The target is the ATP-dependent Clp protease adapter protein ClpS from Stanieria.

Target sequence: MSVGTSIIEKSSTSTVRKPAPRYRVLLHNDDFNSMEYVVETLMQTIAGMTQPQAVNIMMEAHTNGVGLVIICTLEHAEFYCETLCNHGLTSTIEPDE

Starting minibinder: EPPNKFIDDLIAMLEFLIRFLQRGDEEASEIIIRQIIEVIEEWAAGVSPPEREIAEEVLEAVEKGDIEAIKELLKRLEKLAQ

Computed backbone of the complex, before any changes:
């Protein structure tokens, strides 16, 4: 509706600037590596990741087929995904919609 | 689909849980317990009587955090998996 008299509310102009597009880093189920190795690798790869967080991600991947590792910029997602794969894990990235 | 795959998965998760229970990591243990319960509930409708009975016993033991009960159930599960 082009009625401008009701546009007092701050919709788009009151929002913060949108950051760069975000990507999901996913961990897939892994029957080749021990659960302990997966947890340790997540903690070593993702800055600030705690043991409970890594356990949750590993268990989600084990039980549901995929677990969400982190949401970040494309550049960081590519780095994390590549690093996880270099350690023998199965990881992919996808846009965060 | 095969009963042995379900049993193998359950054994791995229970061994993992025991380690965290023994360390006293309450937060990680709770996460593992919740996932084990979800897995058992999703598969319970498809398992035969022997597996269903032990699955129910596992549910009870993990909900209590009863390490000794879990260890005994692991021995029984390992025999079933052969």
């Amino acid at each position: 509706m082009s009625v401008g008299t009701s546009i007092i509310e701050k919709s788009s102009t009151s929002t913060v600037r949108k950051p760069a597009p975000r990507y999901r880093v996913l961990l897939h189920n892994d029957d080749f590596n021990s659960m302990e190795y997966v947890v340790e690798t997540l903690m070593q790869t993702i800055a600030g990741m705690t043991q409970p967080q890594a356990v949750n991600i590993m268990m989600e991947a084990h039980t549901n087929g995929v677990g969400l590792v982190i949401i970040c910029t494309l550049e960081h997602a590519e780095f994390y995904c590549e690093t996880l794969c270099n350690h023998g894990l199965t990881s992919t990235i996808e846009p965060d919609e | 689909e095969p009963p042995n795959k379900f049993i193998d998965d359950l054994i791995a998760m229970l061994e993992f849980l025991i380690r965290f229970l023994q360390r006293g990591d309450e937060e990680a243990s709770e996460i593992i317990i919740r996932q084990i319960i979800e897995v058992i509930e999703e598969w319970a409708a498809g398992v035969s009587p022997p597996e269903r009975e032990i699955a129910e016993e596992v549910l009870e033991a993990v909900e209590k955090g009863d390490i000794e009960a879990i260890k005994e159930l692991l021995k029984r599960l390992e025999k079933l998996a052969q």

Every structure, and every rise, fall or lack of change in binding, is computed rather than measured.

## E27S/V39L

Does E27S/V39L, in the binder's second helix, favour binding or disfavour it? The prediction disfavours it, so the starting design remains the parent. There, binder E27 rests against target P52, and binder V39 against target T63. The variant cannot be placed reliably on ClpS, and neither substitution can be blamed alone.

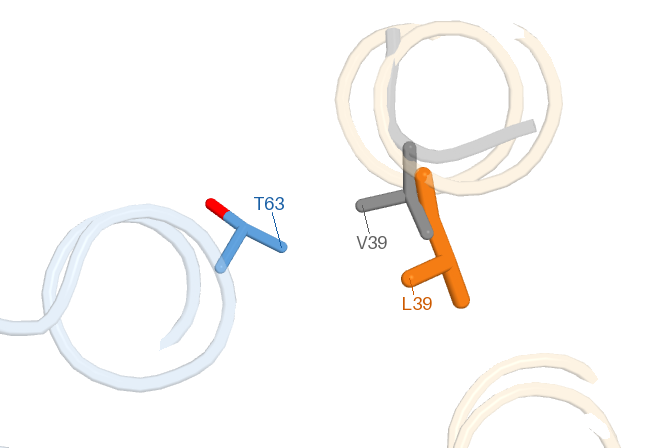
V39L beside target T63, overlaid on the parent's pose, with the old side chain gray, the new one orange and target residues blue. Throughout, dashed lines are the polar contacts of just the one model drawn; the text goes by what most predictions agree on, which may be fewer bonds.

## Q35Y

Would you keep Q35Y, also in helix 2, or cut it? Keep it: predicted binding improves greatly, and this becomes the parent. The glutamine lies against target M59 and hydrogen-bonds to E60 and T63. Tyrosine packs against all of these and hydrogen-bonds to target N56. Its broad ring probably covers this surface better while still offering a polar tip.

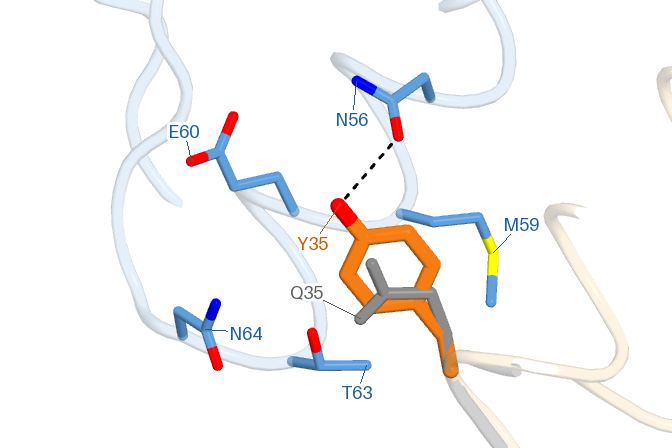
Q35Y with target N56, M59, E60, T63 and N64.

## I32M

Does I32M in helix 2 help or hurt? It hurts predicted binding badly. Isoleucine touches target V55 and M59, whereas methionine keeps only M59. Helix 1 contacts rearrange too, with binder F16 losing target M58 and binder D9 gaining target H62. The branched isoleucine may seat the helices better than a flexible chain does.

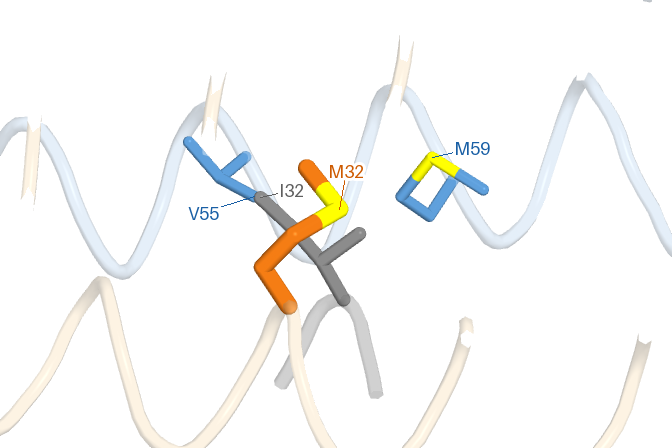
I32M with target V55 and M59.

## D9Y

Should D9Y, in the binder's first helix, count as a gain-of-binding variant? No, it is predicted to lose heavily. Aspartate only grazes target H62, while tyrosine packs against it. The added contact does not explain the loss, but it shows that touching more of the target need not help.

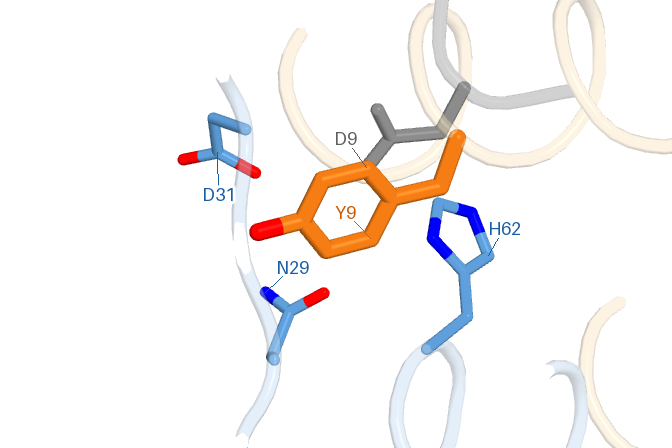
D9Y with target N29, D31 and H62.

## F20L

Is F20L in helix 1 favourable or unfavourable? It is strongly unfavourable for modelled binding. Phenylalanine lies against target Q51 and V55, but leucine hardly reaches Q51. Binder I32 also loses target V55 and M59, and new contacts from binder D9 and A12 apparently fail to compensate.

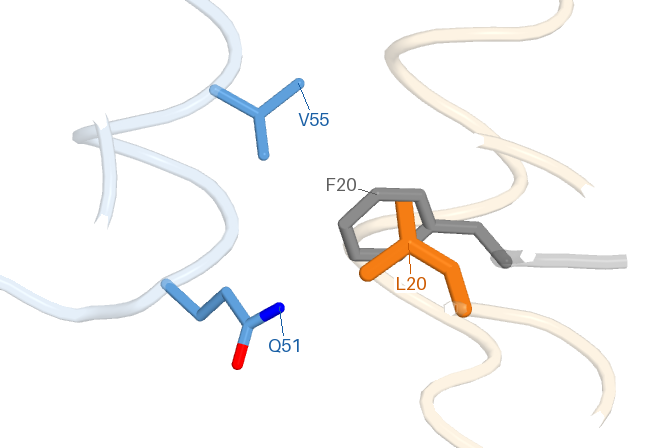
F20L with target Q51 and V55.

## I31M

What is your call on I31M in helix 2: keep, cut or indifferent? Cut, since expected binding falls sharply. The parent's isoleucine sits against target P52 and N56, and the variant has no dependable bound arrangement. As at binder position 32, shape may matter more than being hydrophobic.

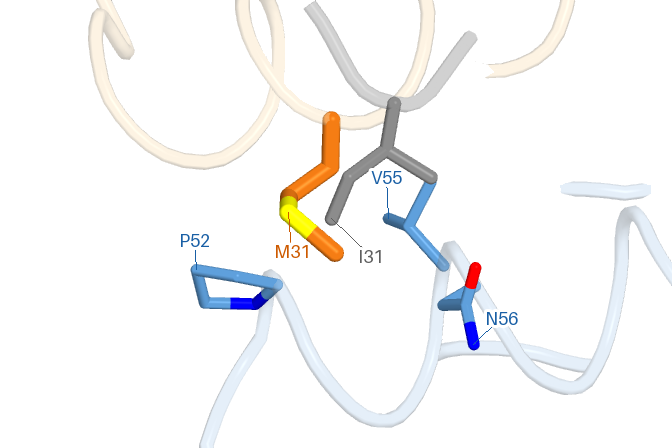
I31M with target P52, V55 and N56.

## M13Q

Will M13Q in helix 1 help or hurt? It is predicted to hurt. Methionine touches target M59 and H62, while glutamine retains only H62, and binder R19 stops packing against target E36. Although similar in length, the polar amide is probably a poorer neighbour for the target's methionine.

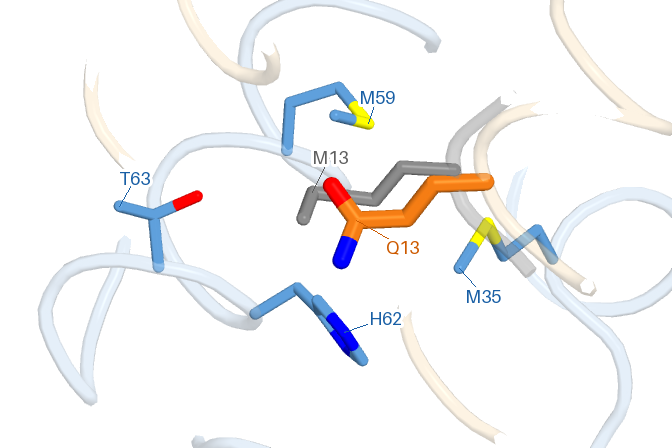
M13Q with target M35, M59, H62 and T63.

## R34K

Does R34K in helix 2 gain binding? No, predicted binding is about the same, and the parent keeps arginine. Either side chain merely brushes target N56, so exchanging these positive residues plausibly matters little. Binder R19 again loses its packing on target E36, here without evident cost.

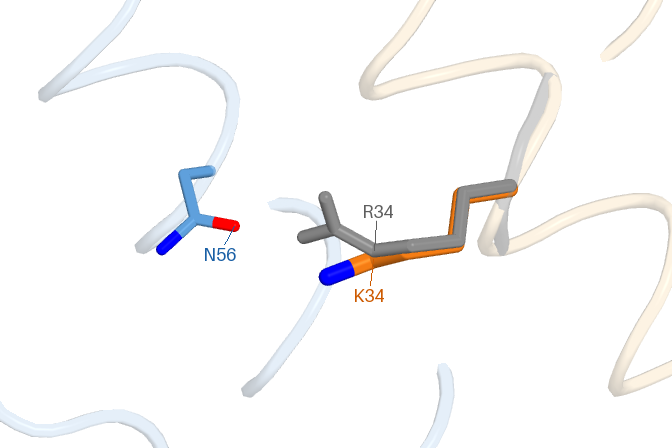
R34K with target N56.

## Y35V

Does Y35V favour or disfavour binding? The prediction strongly disfavours it. The parent's tyrosine spans target M59, E60 and T63 and hydrogen-bonds to N56. With valine, the binder's placement becomes uncertain. A short, nonpolar side chain presumably cannot cover that stretch, and it offers no hydrogen bond.

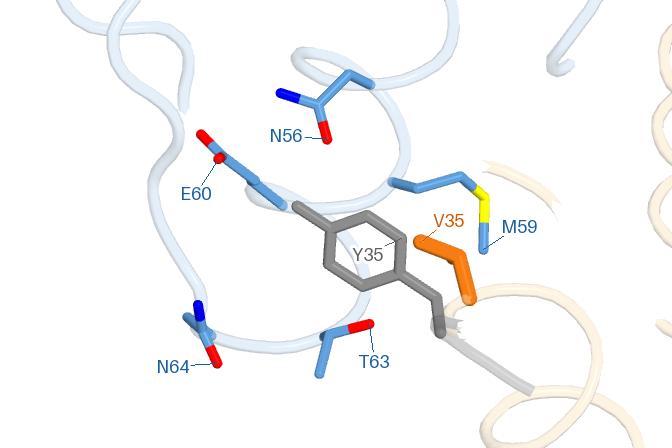
Y35V with target N56, M59, E60, T63 and N64.

## D9S

Should D9S in helix 1 be kept or cut? Kept: computed binding improves, and the parent now carries D9S/Q35Y. Where aspartate scarcely meets target H62, serine hydrogen-bonds to it, and binder Y35 adds packing against target N56. Considering D9Y as well, a small, neutral polar group seems to suit this spot better than a negative charge or a bulky ring.

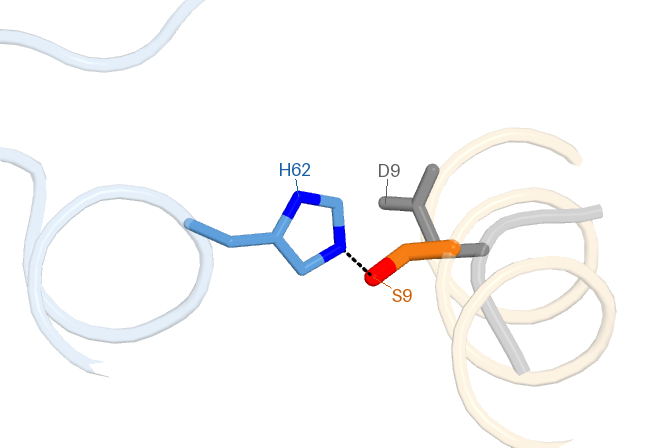
D9S with target H62.

## F16L

Is F16L in helix 1 a help or a hindrance? It hinders predicted binding. Phenylalanine reaches target M35, E36, V55 and M58, but leucine keeps only M35. The ring appears to bridge this largely hydrophobic patch, and gains elsewhere, including a hydrogen bond from binder R34 to target N56, do not seem to replace it.

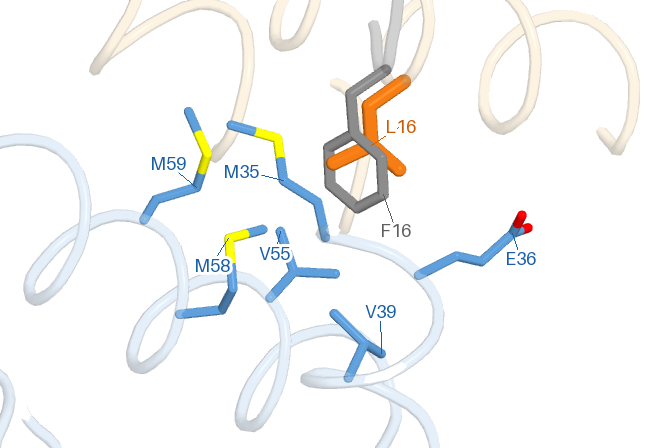
F16L with target M35, E36, V39, V55, M58 and M59.

## Y35N

Is Y35N a gain-of-binding variant? No, it brings a large predicted loss. Tyrosine packs along target N56, M59, E60 and T63, whereas the variant yields no trustworthy complex. Asparagine can form hydrogen bonds, as the original glutamine does, which suggests that polarity cannot stand in for the ring's reach and surface.

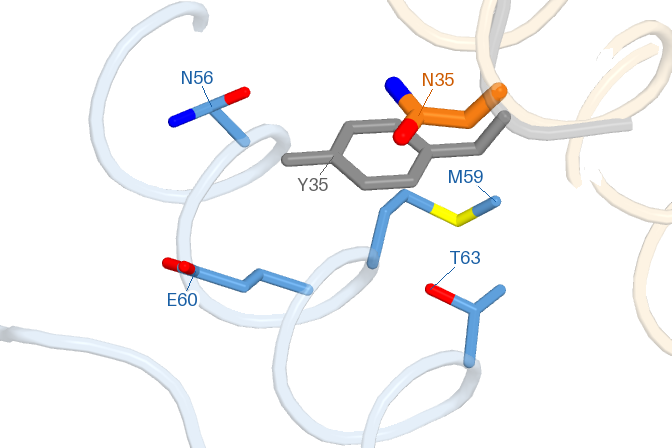
Y35N overlaid on the parent's pose, with target N56, M59, E60 and T63.

## F20S/L59I

Does the binder pair F20S/L59I favour binding or disfavour it? It favours predicted binding, and both substitutions pass into the parent. Serine gives up phenylalanine's packing on target Q51 and V55, while binder position 59, in helix 3, has no lasting target contact before or after. The contacts do not explain the gain, and neither substitution earns the credit alone. Despite F20L, a ring at position 20 is evidently dispensable in this setting.

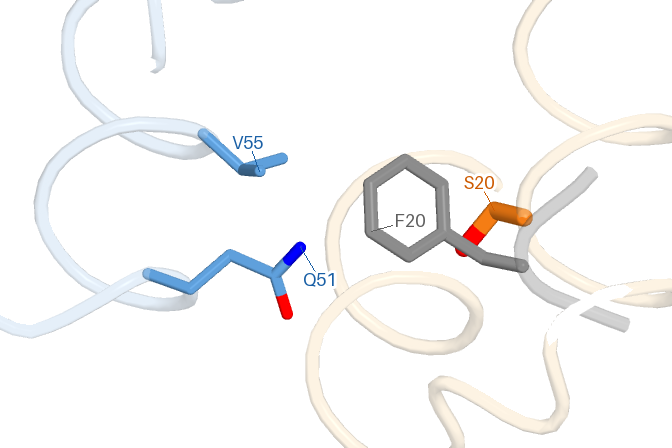
F20S with target Q51 and V55.

## A12L

Keep, cut or indifferent for A12L in helix 1? Cut, because modelled binding worsens greatly. Alanine lightly touches target M35 and H62, yet the larger leucine makes no consistent contact. There may be little room for bulk here, though the contacts leave the cause unclear.

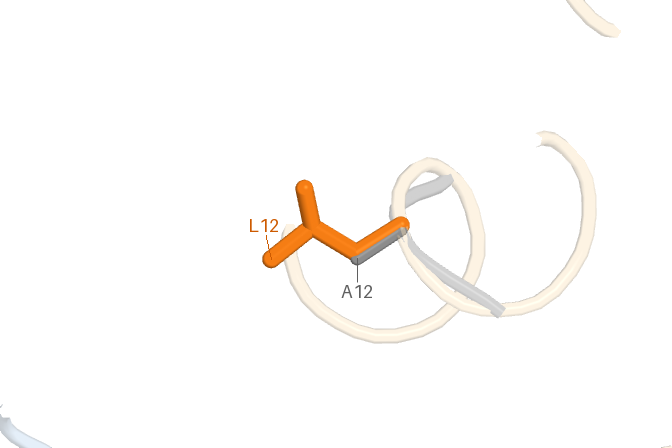
A12L, with the parent binder overlaid on the variant's pose.

## F16Y

Does F16Y help or hurt? Neither, as predicted binding is roughly level, so phenylalanine stays. Tyrosine preserves packing on target M35, E36, M58 and M59, though it loses V55. Set beside F16L, this suggests that the aromatic ring matters and an added hydroxyl is tolerated.

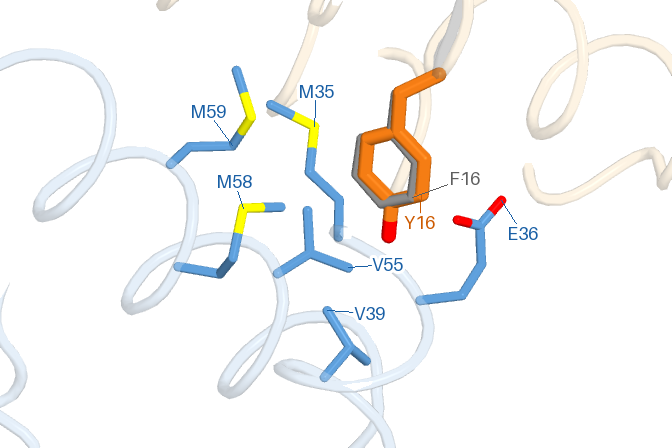
F16Y with target M35, E36, V39, V55, M58 and M59.

## E27F

Should E27F in helix 2 be considered a gain in binding? No, the prediction is a steep loss. Glutamate rests against target P52, and with phenylalanine no convincing bound structure emerges. Aromatic rings often stack well on proline, but that general tendency is a poor guide here, and the cause is unresolved.

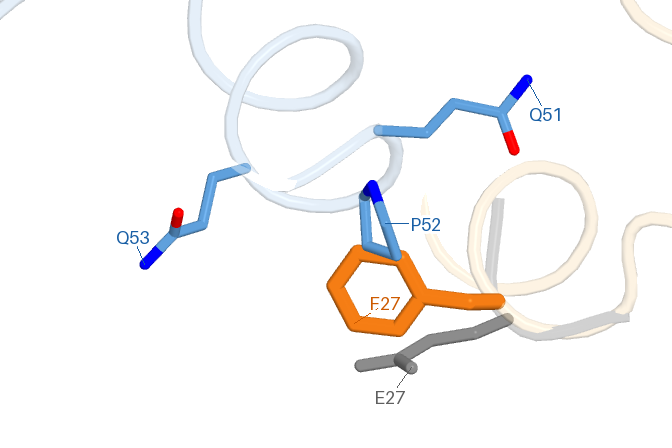
E27F overlaid on the parent's pose, with target Q51, P52 and Q53.

## The resulting design

The best design carries D9S/F20S/Q35Y/L59I. It is predicted to bind far better than the start, with a confidently modelled interface.

Final sequence: EPPNKFIDSLIAMLEFLIRSLQRGDEEASEIIIRYIIEVIEEWAAGVSPPEREIAEEVIEAVEKGDIEAIKELLKRLEKLAQ

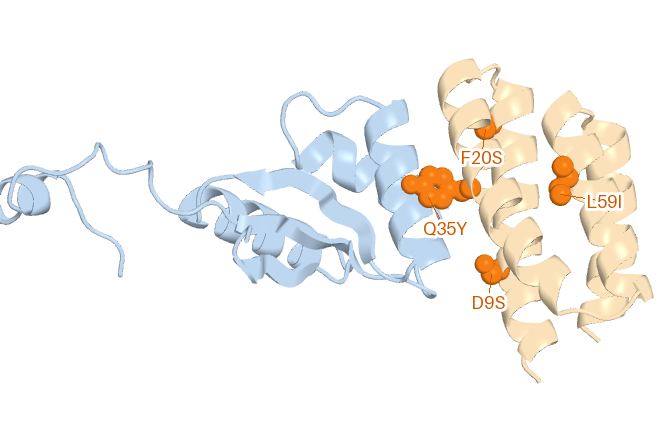
The final complex, with the target pale blue, the binder pale orange and side chains that differ from the start as orange spheres.

The predictions favour a binder that covers the target's hydrophobic patch of M35, V55, M58 and M59. On binder helix 1, that means phenylalanine or tyrosine at 16 and methionine at 13. On helix 2, it means isoleucine at 31 and 32, and tyrosine at 35 to reach from target N56 to T63.

Around this centre, the predictions favour serine at binder position 9, hydrogen-bonded to target H62, along with alanine at 12 and glutamate at 27. The final model also has salt bridges from binder R19 and R23 to target E36, and a hydrogen bond from binder D25 to target Q51, though no variant tests these.

The predictions argue against bulk at binder positions 9 and 12, glutamine at 13, leucine at 16 or 20, phenylalanine at 27, methionine at 31 or 32, and short side chains at 35.